# Editing a minibinder against chorismate mutase

The target is chorismate mutase from an Acidobacteriota bacterium.

Target sequence: MKLEEWRNEIDSIDAEITRLVNHRAMIARQIGVLKAKAGLPTVDAEREEAVMKNVCSQNTGALKDEAVVRIFRRIIHESRQMQIESNRQMFKNGAEVGR

Starting binder sequence: SEELLEKFKKKLEKQILYVIKEYKLEAEEEGAEGEELEELREEALDLIYDVAFKYVARFKKLDPEQADEFEAFAESMLEKAEEILQ

Predicted structure:
């Protein structure tokens, strides 16, 4: 297989990773909306620890577990930023309605 | 009850310490300095205040008689977190 064929395969994989990361972030946003409505905190240490344990258990080994954890920590960090913005917007709308 | 008070103290402490740990790991992994580090610190504090506020609100509903004691505990945890994240 030639270098350009390997590069094309990486491009295809990157497209799937991008789609999945965005889909995950949108689901996390919906969970955040439900948590805000229920008066639950944004942070849930037990859930986030469980996510890390699960992704390590799924790791097939091309990357070390600690590298997979660093990647997912970044994904969760970015999703949390989007969730904070969503919660602020919903609180603002809810306060306007409750006036 | 005294059992509910201790349960909430432990749960709140775990959440706050978890946020502090994540802040330190993110700052180290990104090599964050200056404005970037301050943004991470502010994000961590926002999460810590959010979890503390919601725990206090819930505790007040469940045990109003001991609510002042739990709120004082939460305030002391927030002060410690601010010092650590400095």
């Amino acid at each position: 297989m030639k270098l350009e064929e390997w590069r094309n395969e990486i491009d295809s994989i990157d497209a799937e990773i991008t789609r999945l990361v965005n889909h995950r972030a949108m689901i996390a946003r919906q969970i955040g909306v439900l948590k805000a409505k229920a008066g639950l905190p944004t942070v849930d240490a037990e859930r986030e620890e469980a996510v890390m344990k699960n992704v390590c258990s799924q790791n097939t080994g091309a990357l070390k577990d600690e590298a997979v954890v660093r990647i997912f920590r970044r994904i969760i960090h970015e999703s949390r930023q989007m969730q904070i913005e969503s919660n602020r917007q919903m609180f603002k709308n809810g306060a306007e309605v409750g006036r | 009850s005294e059992e509910l008070l201790e349960k909430f103290k432990k749960k709140l402490e775990k959440q706050i310490l978890y946020v502090i740990k994540e802040y330190k790991l993110e700052a180290e992994e990104e090599g964050a300095e200056g404005e970037e580090l301050e943004e991470l610190r502010e994000e961590a504090l926002d999460l810590i205040y959010d979890v503390a506020f919601k725990y206090v609100a819930r505790f007040k509903k469940l045990d109003p008689e001991q609510a002042d004691e739990f709120e004082a505990f939460a305030e002391s945890m927030l002060e410690k977190a601010e010092e650590i994240l400095q």

All structures here are computer models, and every effect on binding is predicted from them rather than measured.

## The target's arginines and the binder's two helices

The variant with L25V and E30S is a predicted hit comparable to the starting design, which remains the incumbent, the best design so far. On binder helix 1, V25 rests against target R73 as the leucine does. S30 gives up the salt bridge to target R74, but binder E26 picks up that arginine while losing its packing on R73. This exchange may explain why the shorter side chains are tolerated.

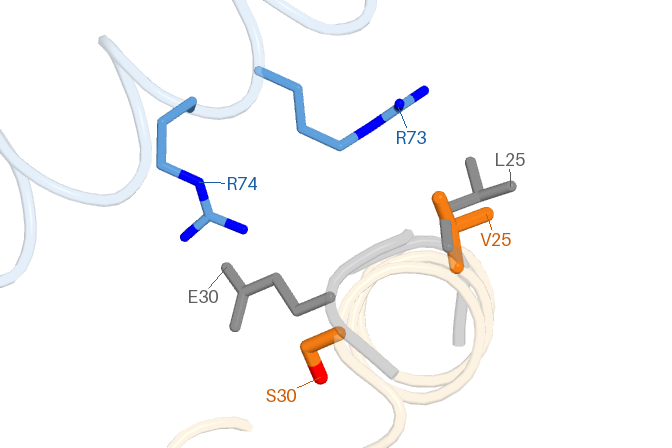
L25V and E30S are shown with old side chains in gray, new ones in orange, and target R73 and R74 in blue. Throughout, dashed lines are the polar contacts of just the one model drawn; the text goes by what most predictions agree on, which may be fewer bonds.

Introduced into binder helix 2, L47V gives a predicted affinity that is severely compromised. The leucine lies against target T42 and R80, whereas the valine meets V43 and I84 instead. Both side chains are hydrophobic, so the loss probably reflects shape: valine is shorter and branches closer to the backbone, which also suits a helix less well.

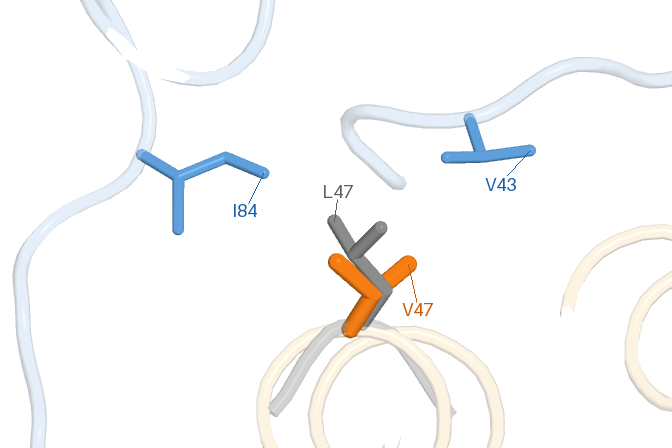
L47V is shown near target V43 and I84, with the old binder laid onto the new pose.

In the presence of E22K and E29S, modelled binding appears greatly diminished. Both helix 1 glutamates form salt bridges with target R73 in the incumbent. K22 pairs instead with target E48 but sits near the positive R80, while S29 only grazes R73. Binder L25 and E26 also lose their packing on R73, so a loosened grip on this arginine is a likely cause, though neither edit is isolated.

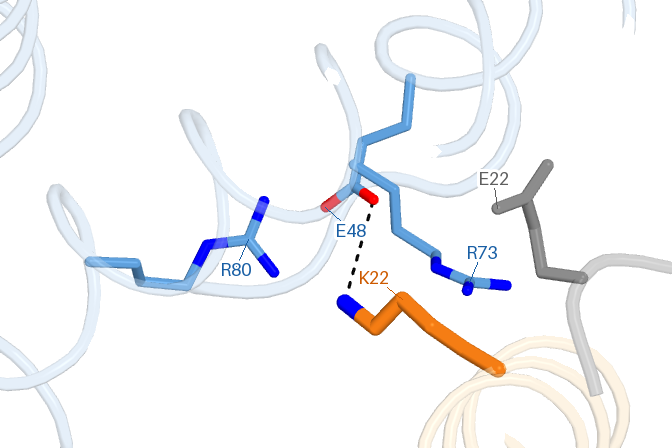
E22K is shown among target E48, R73 and R80.

## Binder Y18 and the surrounding interface

The predicted effect of Y18K on target engagement is a large reduction relative to the incumbent. Y18, on helix 1, lays its ring against target V43, A45 and E48 and hydrogen bonds to E48. With lysine, the binder cannot be placed reliably. A flexible positive chain might in principle pair with E48, but it seems a poor substitute for the broad ring.

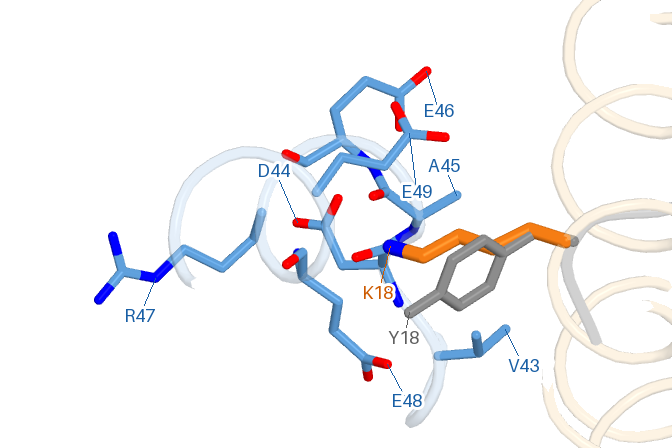
Y18K is laid onto the earlier design's pose, beside target residues V43 through E49.

Against the target, E29R with V51G makes for a far worse predicted binder. The first edit puts a positive charge where helix 1 meets target R70 and R73. The second removes a helix 2 side chain that covers target P41 and V43, and glycine tends to destabilize helices. Either could be responsible, and no dependable model of the complex emerges to distinguish them.

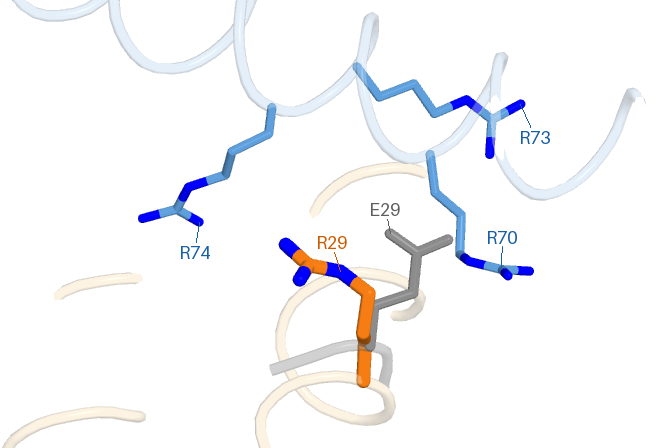
E29R is shown with target R70, R73 and R74.

The variant with E29A and E43V is computed to be a hit on a par with the incumbent, and is not carried forward. A29 lets go of target R70 and R73, while binder E22 adds packing on R73 and binder E26 shifts to a salt bridge with R74. On helix 2, the new valine trades a hydrogen bond to target Q81 for nonpolar contact with I84. Binder E29 thus seems dispensable here, although the valine could be masking a cost.

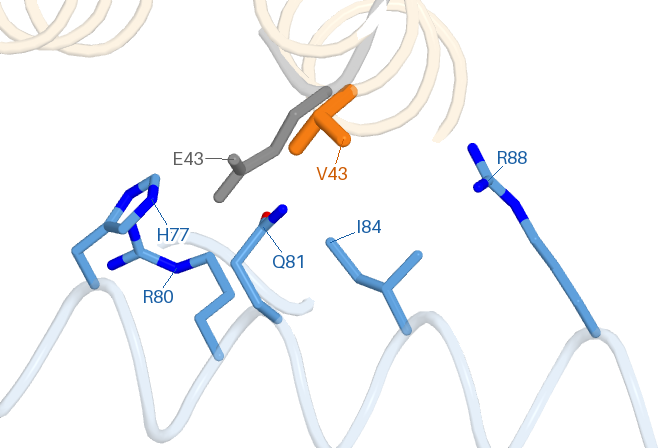
E43V is shown facing target H77, R80, Q81, I84 and R88.

Introduced together, Q15D and L62K compromise the expected affinity. Q15, on helix 1, hydrogen bonds to target E46 and the backbone of A45. D15 keeps only the backbone bond and brings a negative charge close to target D44, and binder K14 loses its salt bridge to target E46. Position 62, on helix 2, makes no lasting contact either way, so repulsion at position 15 is the likelier explanation.

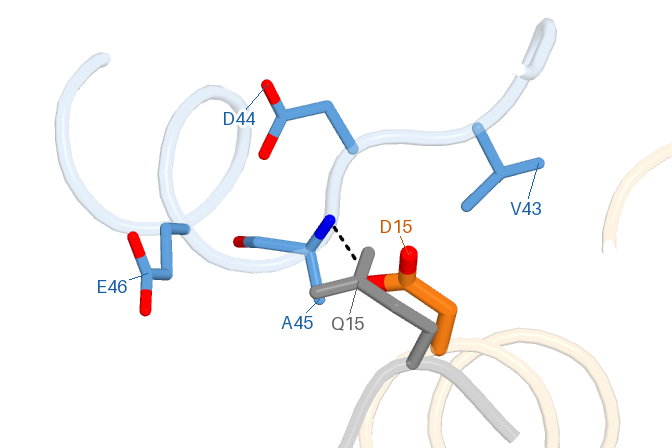
Q15D is shown beside target V43, D44, A45 and E46.

With Y18E and V19P present, predicted binding falls sharply, and the binder's placement is uncertain. Glutamate replaces the ring with a negative charge beside target E48. Proline replaces a valine that touches target V43 and, lacking a backbone amide hydrogen, may distort helix 1. Their contributions cannot be separated.

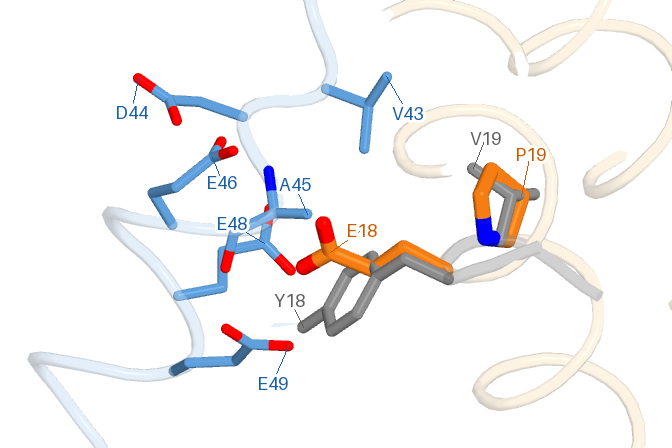
Y18E and V19P are laid onto the earlier design's pose, near target V43, A45, E48 and E49.

Under Y18F and K54M, computed target engagement is greatly reduced, with no trustworthy bound arrangement. Phenylalanine keeps the ring but lacks the hydroxyl to bond with target E48. Methionine removes the charge of K54, which extends from helix 2 along the target loop at G39, L40 and P41 and hydrogen bonds to the L40 backbone. Preserving bulk without these polar tips appears insufficient.

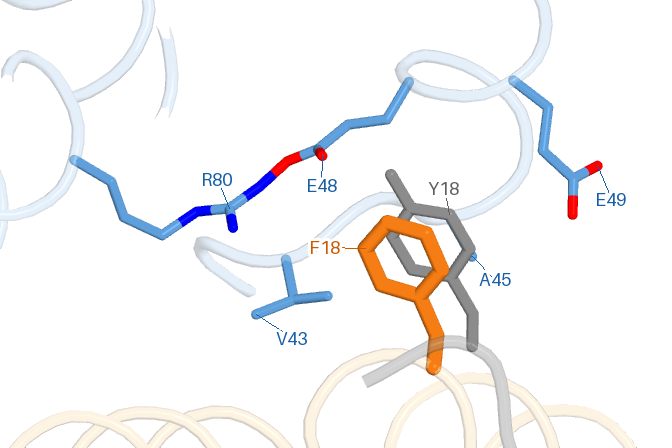
Y18F is shown with target V43, A45, E48, E49 and R80.

Pairing Y18F with K54E also makes for a far worse binder in the prediction, again without a reliable placement. Glutamate cannot donate lysine's hydrogen bond to the backbone of target L40. The missing tyrosine hydroxyl is a natural suspect, but both phenylalanine variants also lose K54, so neither establishes which residue matters more.

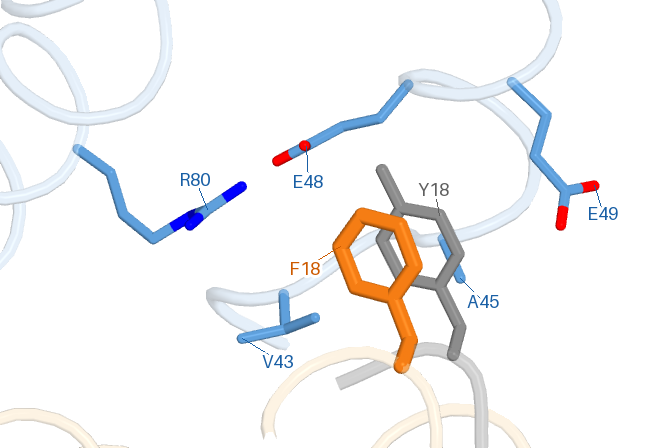
Y18F, from the variant that includes K54E, is shown near target V43, A45, E48, E49 and R80.

The variant with V19A and E29D is a weaker predicted hit than the incumbent. On helix 1, A19 no longer reaches target V43, and D29 retains the salt bridge to target R73 but not the packing on R70. Since an earlier variant tolerates alanine at position 29, the lost hydrophobic contact at position 19 is the more plausible cause.

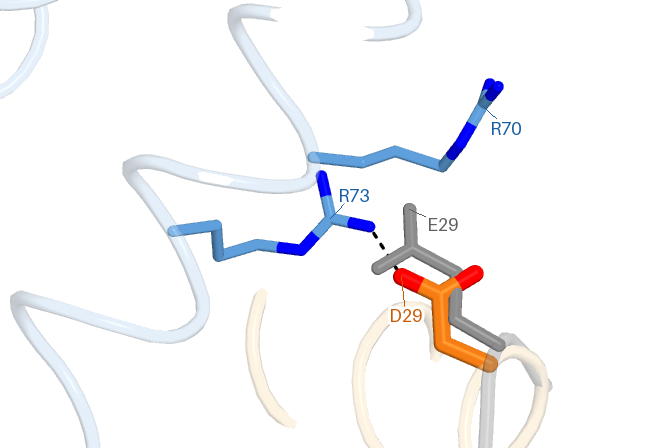
E29D is shown next to target R70 and R73.

Introduced into the binder, Y18H and D50F leave the modelled affinity badly compromised and the docking unresolved. Histidine offers a smaller, more polar ring to target V43 and A45. On helix 2, phenylalanine cannot reproduce the hydrogen bonds from D50 to the side chain and backbone of target T42. Either change, or both, may account for the result.

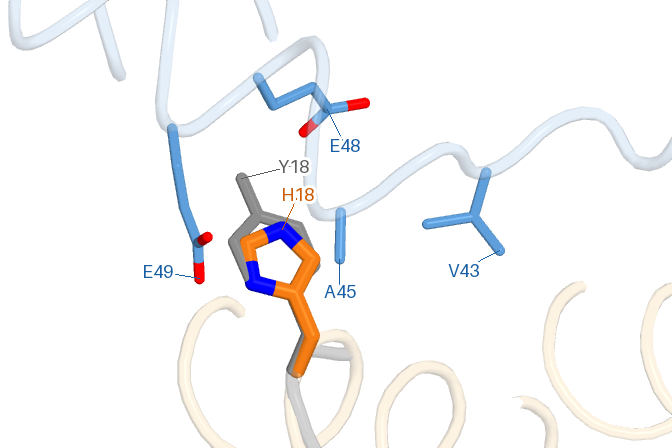
Y18H is laid onto the earlier design's pose, with target V43, A45, E48 and E49.

## The acidic surface around target A45

In the presence of K14H, predicted binding is enhanced, and this variant becomes the incumbent. K14, on helix 1, forms salt bridges with target E46 and E49. H14 hydrogen bonds to the same glutamates and adds packing on target A45, while binder Y18 gains contact with E49. A compact polar ring apparently fits this spot better than a flexible charged chain, even though the surface is acidic.

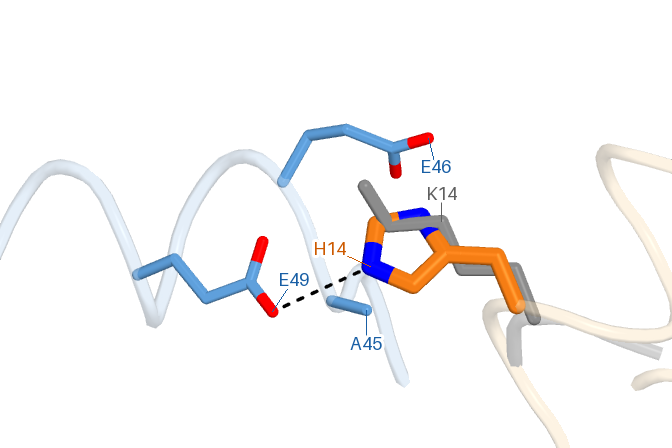
K14H is shown with target A45, E46 and E49.

The effect of Q15R on this new incumbent is a steep drop in predicted engagement. Q15 nestles against target A45 and bonds to its backbone and to E46. Arginine complements the local charge but may be too long for so close an approach. The binder has no convincing placement, so contacts cannot confirm this.

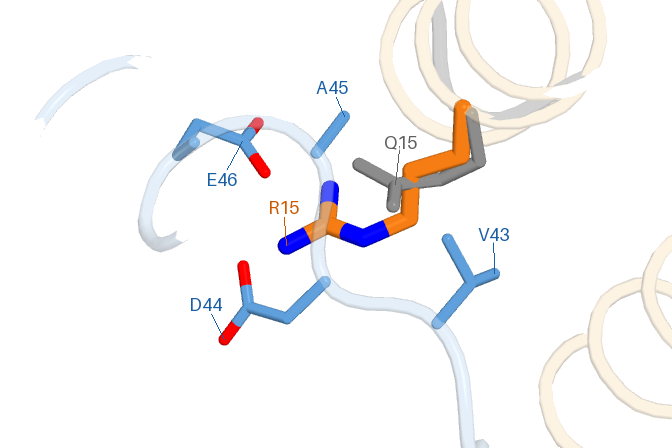
Q15R is laid onto the earlier design's pose, beside target V43, D44, A45 and E46.

Against the target, H14K with Q15D is expected to make a far worse binder. The restored lysine forms a salt bridge with target E49, but binder Y18 loses its packing there. D15 again holds the backbone of target A45 while sitting near the like-charged D44. The result is consistent with undoing the histidine's benefit and adding repulsion.

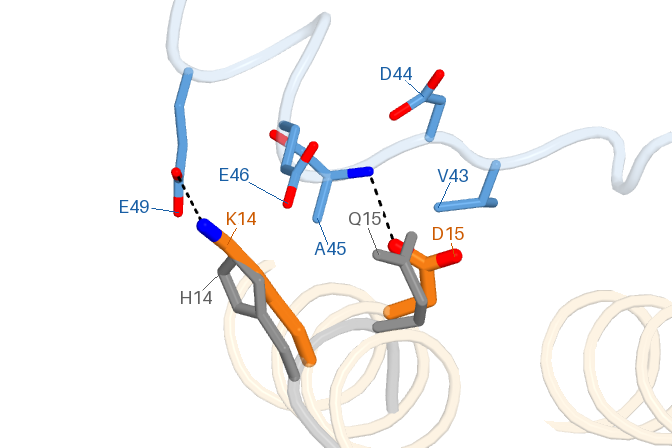
H14K and Q15D are shown with target V43, D44, A45, E46 and E49.

## Polar contacts along both binder helices

The variant with E22Q and D in place of E26 (E26D) is a stronger predicted hit and becomes the incumbent, retaining H14. On helix 1, Q22 replaces a salt bridge to target R73 with hydrogen bonding that also involves backbone. D26 moves its salt bridge from target R74 to R73 and hydrogen bonds to H77 while still resting against it. The edits may cooperate, with aspartate supplying the charge that position 22 gives up, but neither is tested alone.

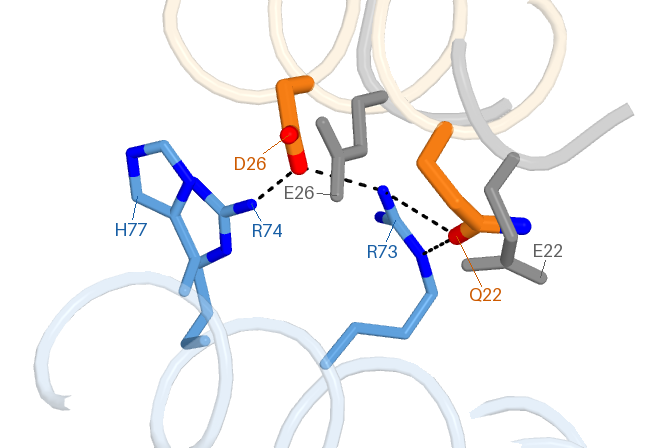
E22Q and E26D are shown facing target R73, R74 and H77.

Introduced into this incumbent, E29K and E43Q give a much lower computed affinity. K29 still touches target R70, now positive against positive, and the salt bridge to R73 is gone. On helix 2, Q43 exchanges a hydrogen bond to target Q81 for one to H77 and leaves I84. Charge reversal at position 29 is the likelier culprit, since an earlier variant tolerates neutral residues at both positions.

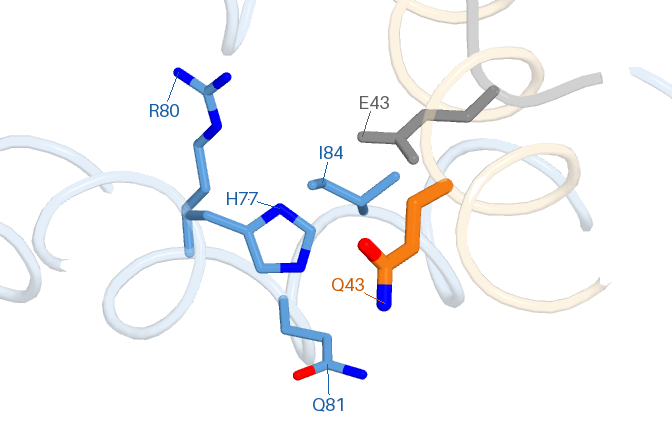
E43Q is shown with target H77, R80, Q81 and I84.

In the presence of Q15N and D46E, modelled binding appears enhanced, and both edits enter the incumbent. N15 keeps the bond to the backbone of target A45 without aspartate's charge. On helix 2, binder D46 only brushes target R99, whereas the longer glutamate forms a salt bridge with R88. Binder positions 14 and 15 both release target E46, and binder L47 takes over from V51 against target V43. The new bridge may outweigh the lost contacts, though the credit belongs to the pair.

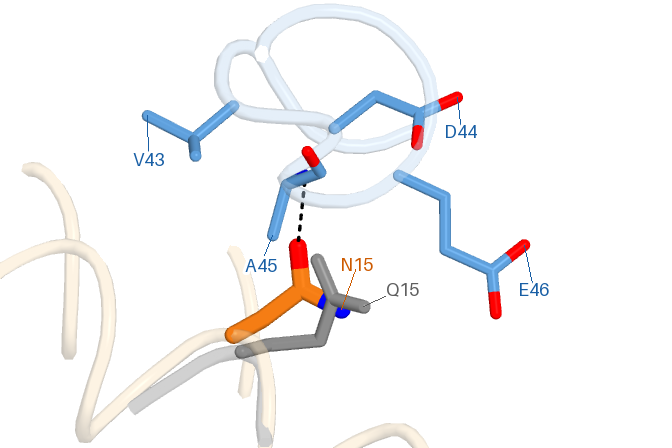
Q15N is shown beside target V43, D44, A45 and E46.

## The assembled interface

The best design overall carries K14H, Q15N, E22Q, E26D and D46E. It is predicted to bind far better than the starting design, and its interface is modelled with confidence.

Final binder sequence: SEELLEKFKKKLEHNILYVIKQYKLDAEEEGAEGEELEELREEALELIYDVAFKYVARFKKLDPEQADEFEAFAESMLEKAEEILQ

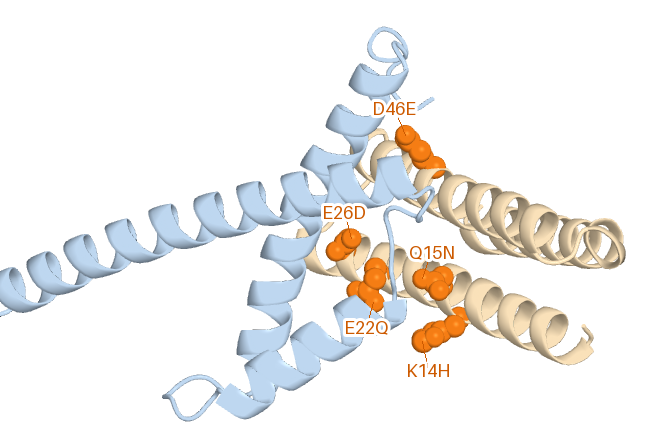
The final complex is shown with the target in pale blue, the binder in pale orange, and side chains that differ from the start as orange spheres.

The predictions favor a nonpolar center in which binder Y18, V19 and L47 surround target V43, with V51 and Y55 against target P41. Binder D50 and K54 secure the same target loop through hydrogen bonds to T42 and L40. The case for tyrosine at 18 and leucine at 47 includes single edits, while that for V19, D50, V51 and K54 rests on paired ones.

Around this center, the predictions favor closely fitting polar side chains. Binder H14 and a neutral amide at 15 suit the acidic surface near target A45. Binder Q22 and D26 together suit target R73 and H77, and a glutamate at binder position 46 reaches target R88. Binder positions 25, 29, 30 and 43 accept some smaller neutral residues in the pairs tried.

The changes to avoid, as far as these predictions go, are replacing binder Y18, shortening V19, L47 or V51, putting aspartate or arginine at 15, and placing positive charge at 22 or 29, opposite the target's arginines.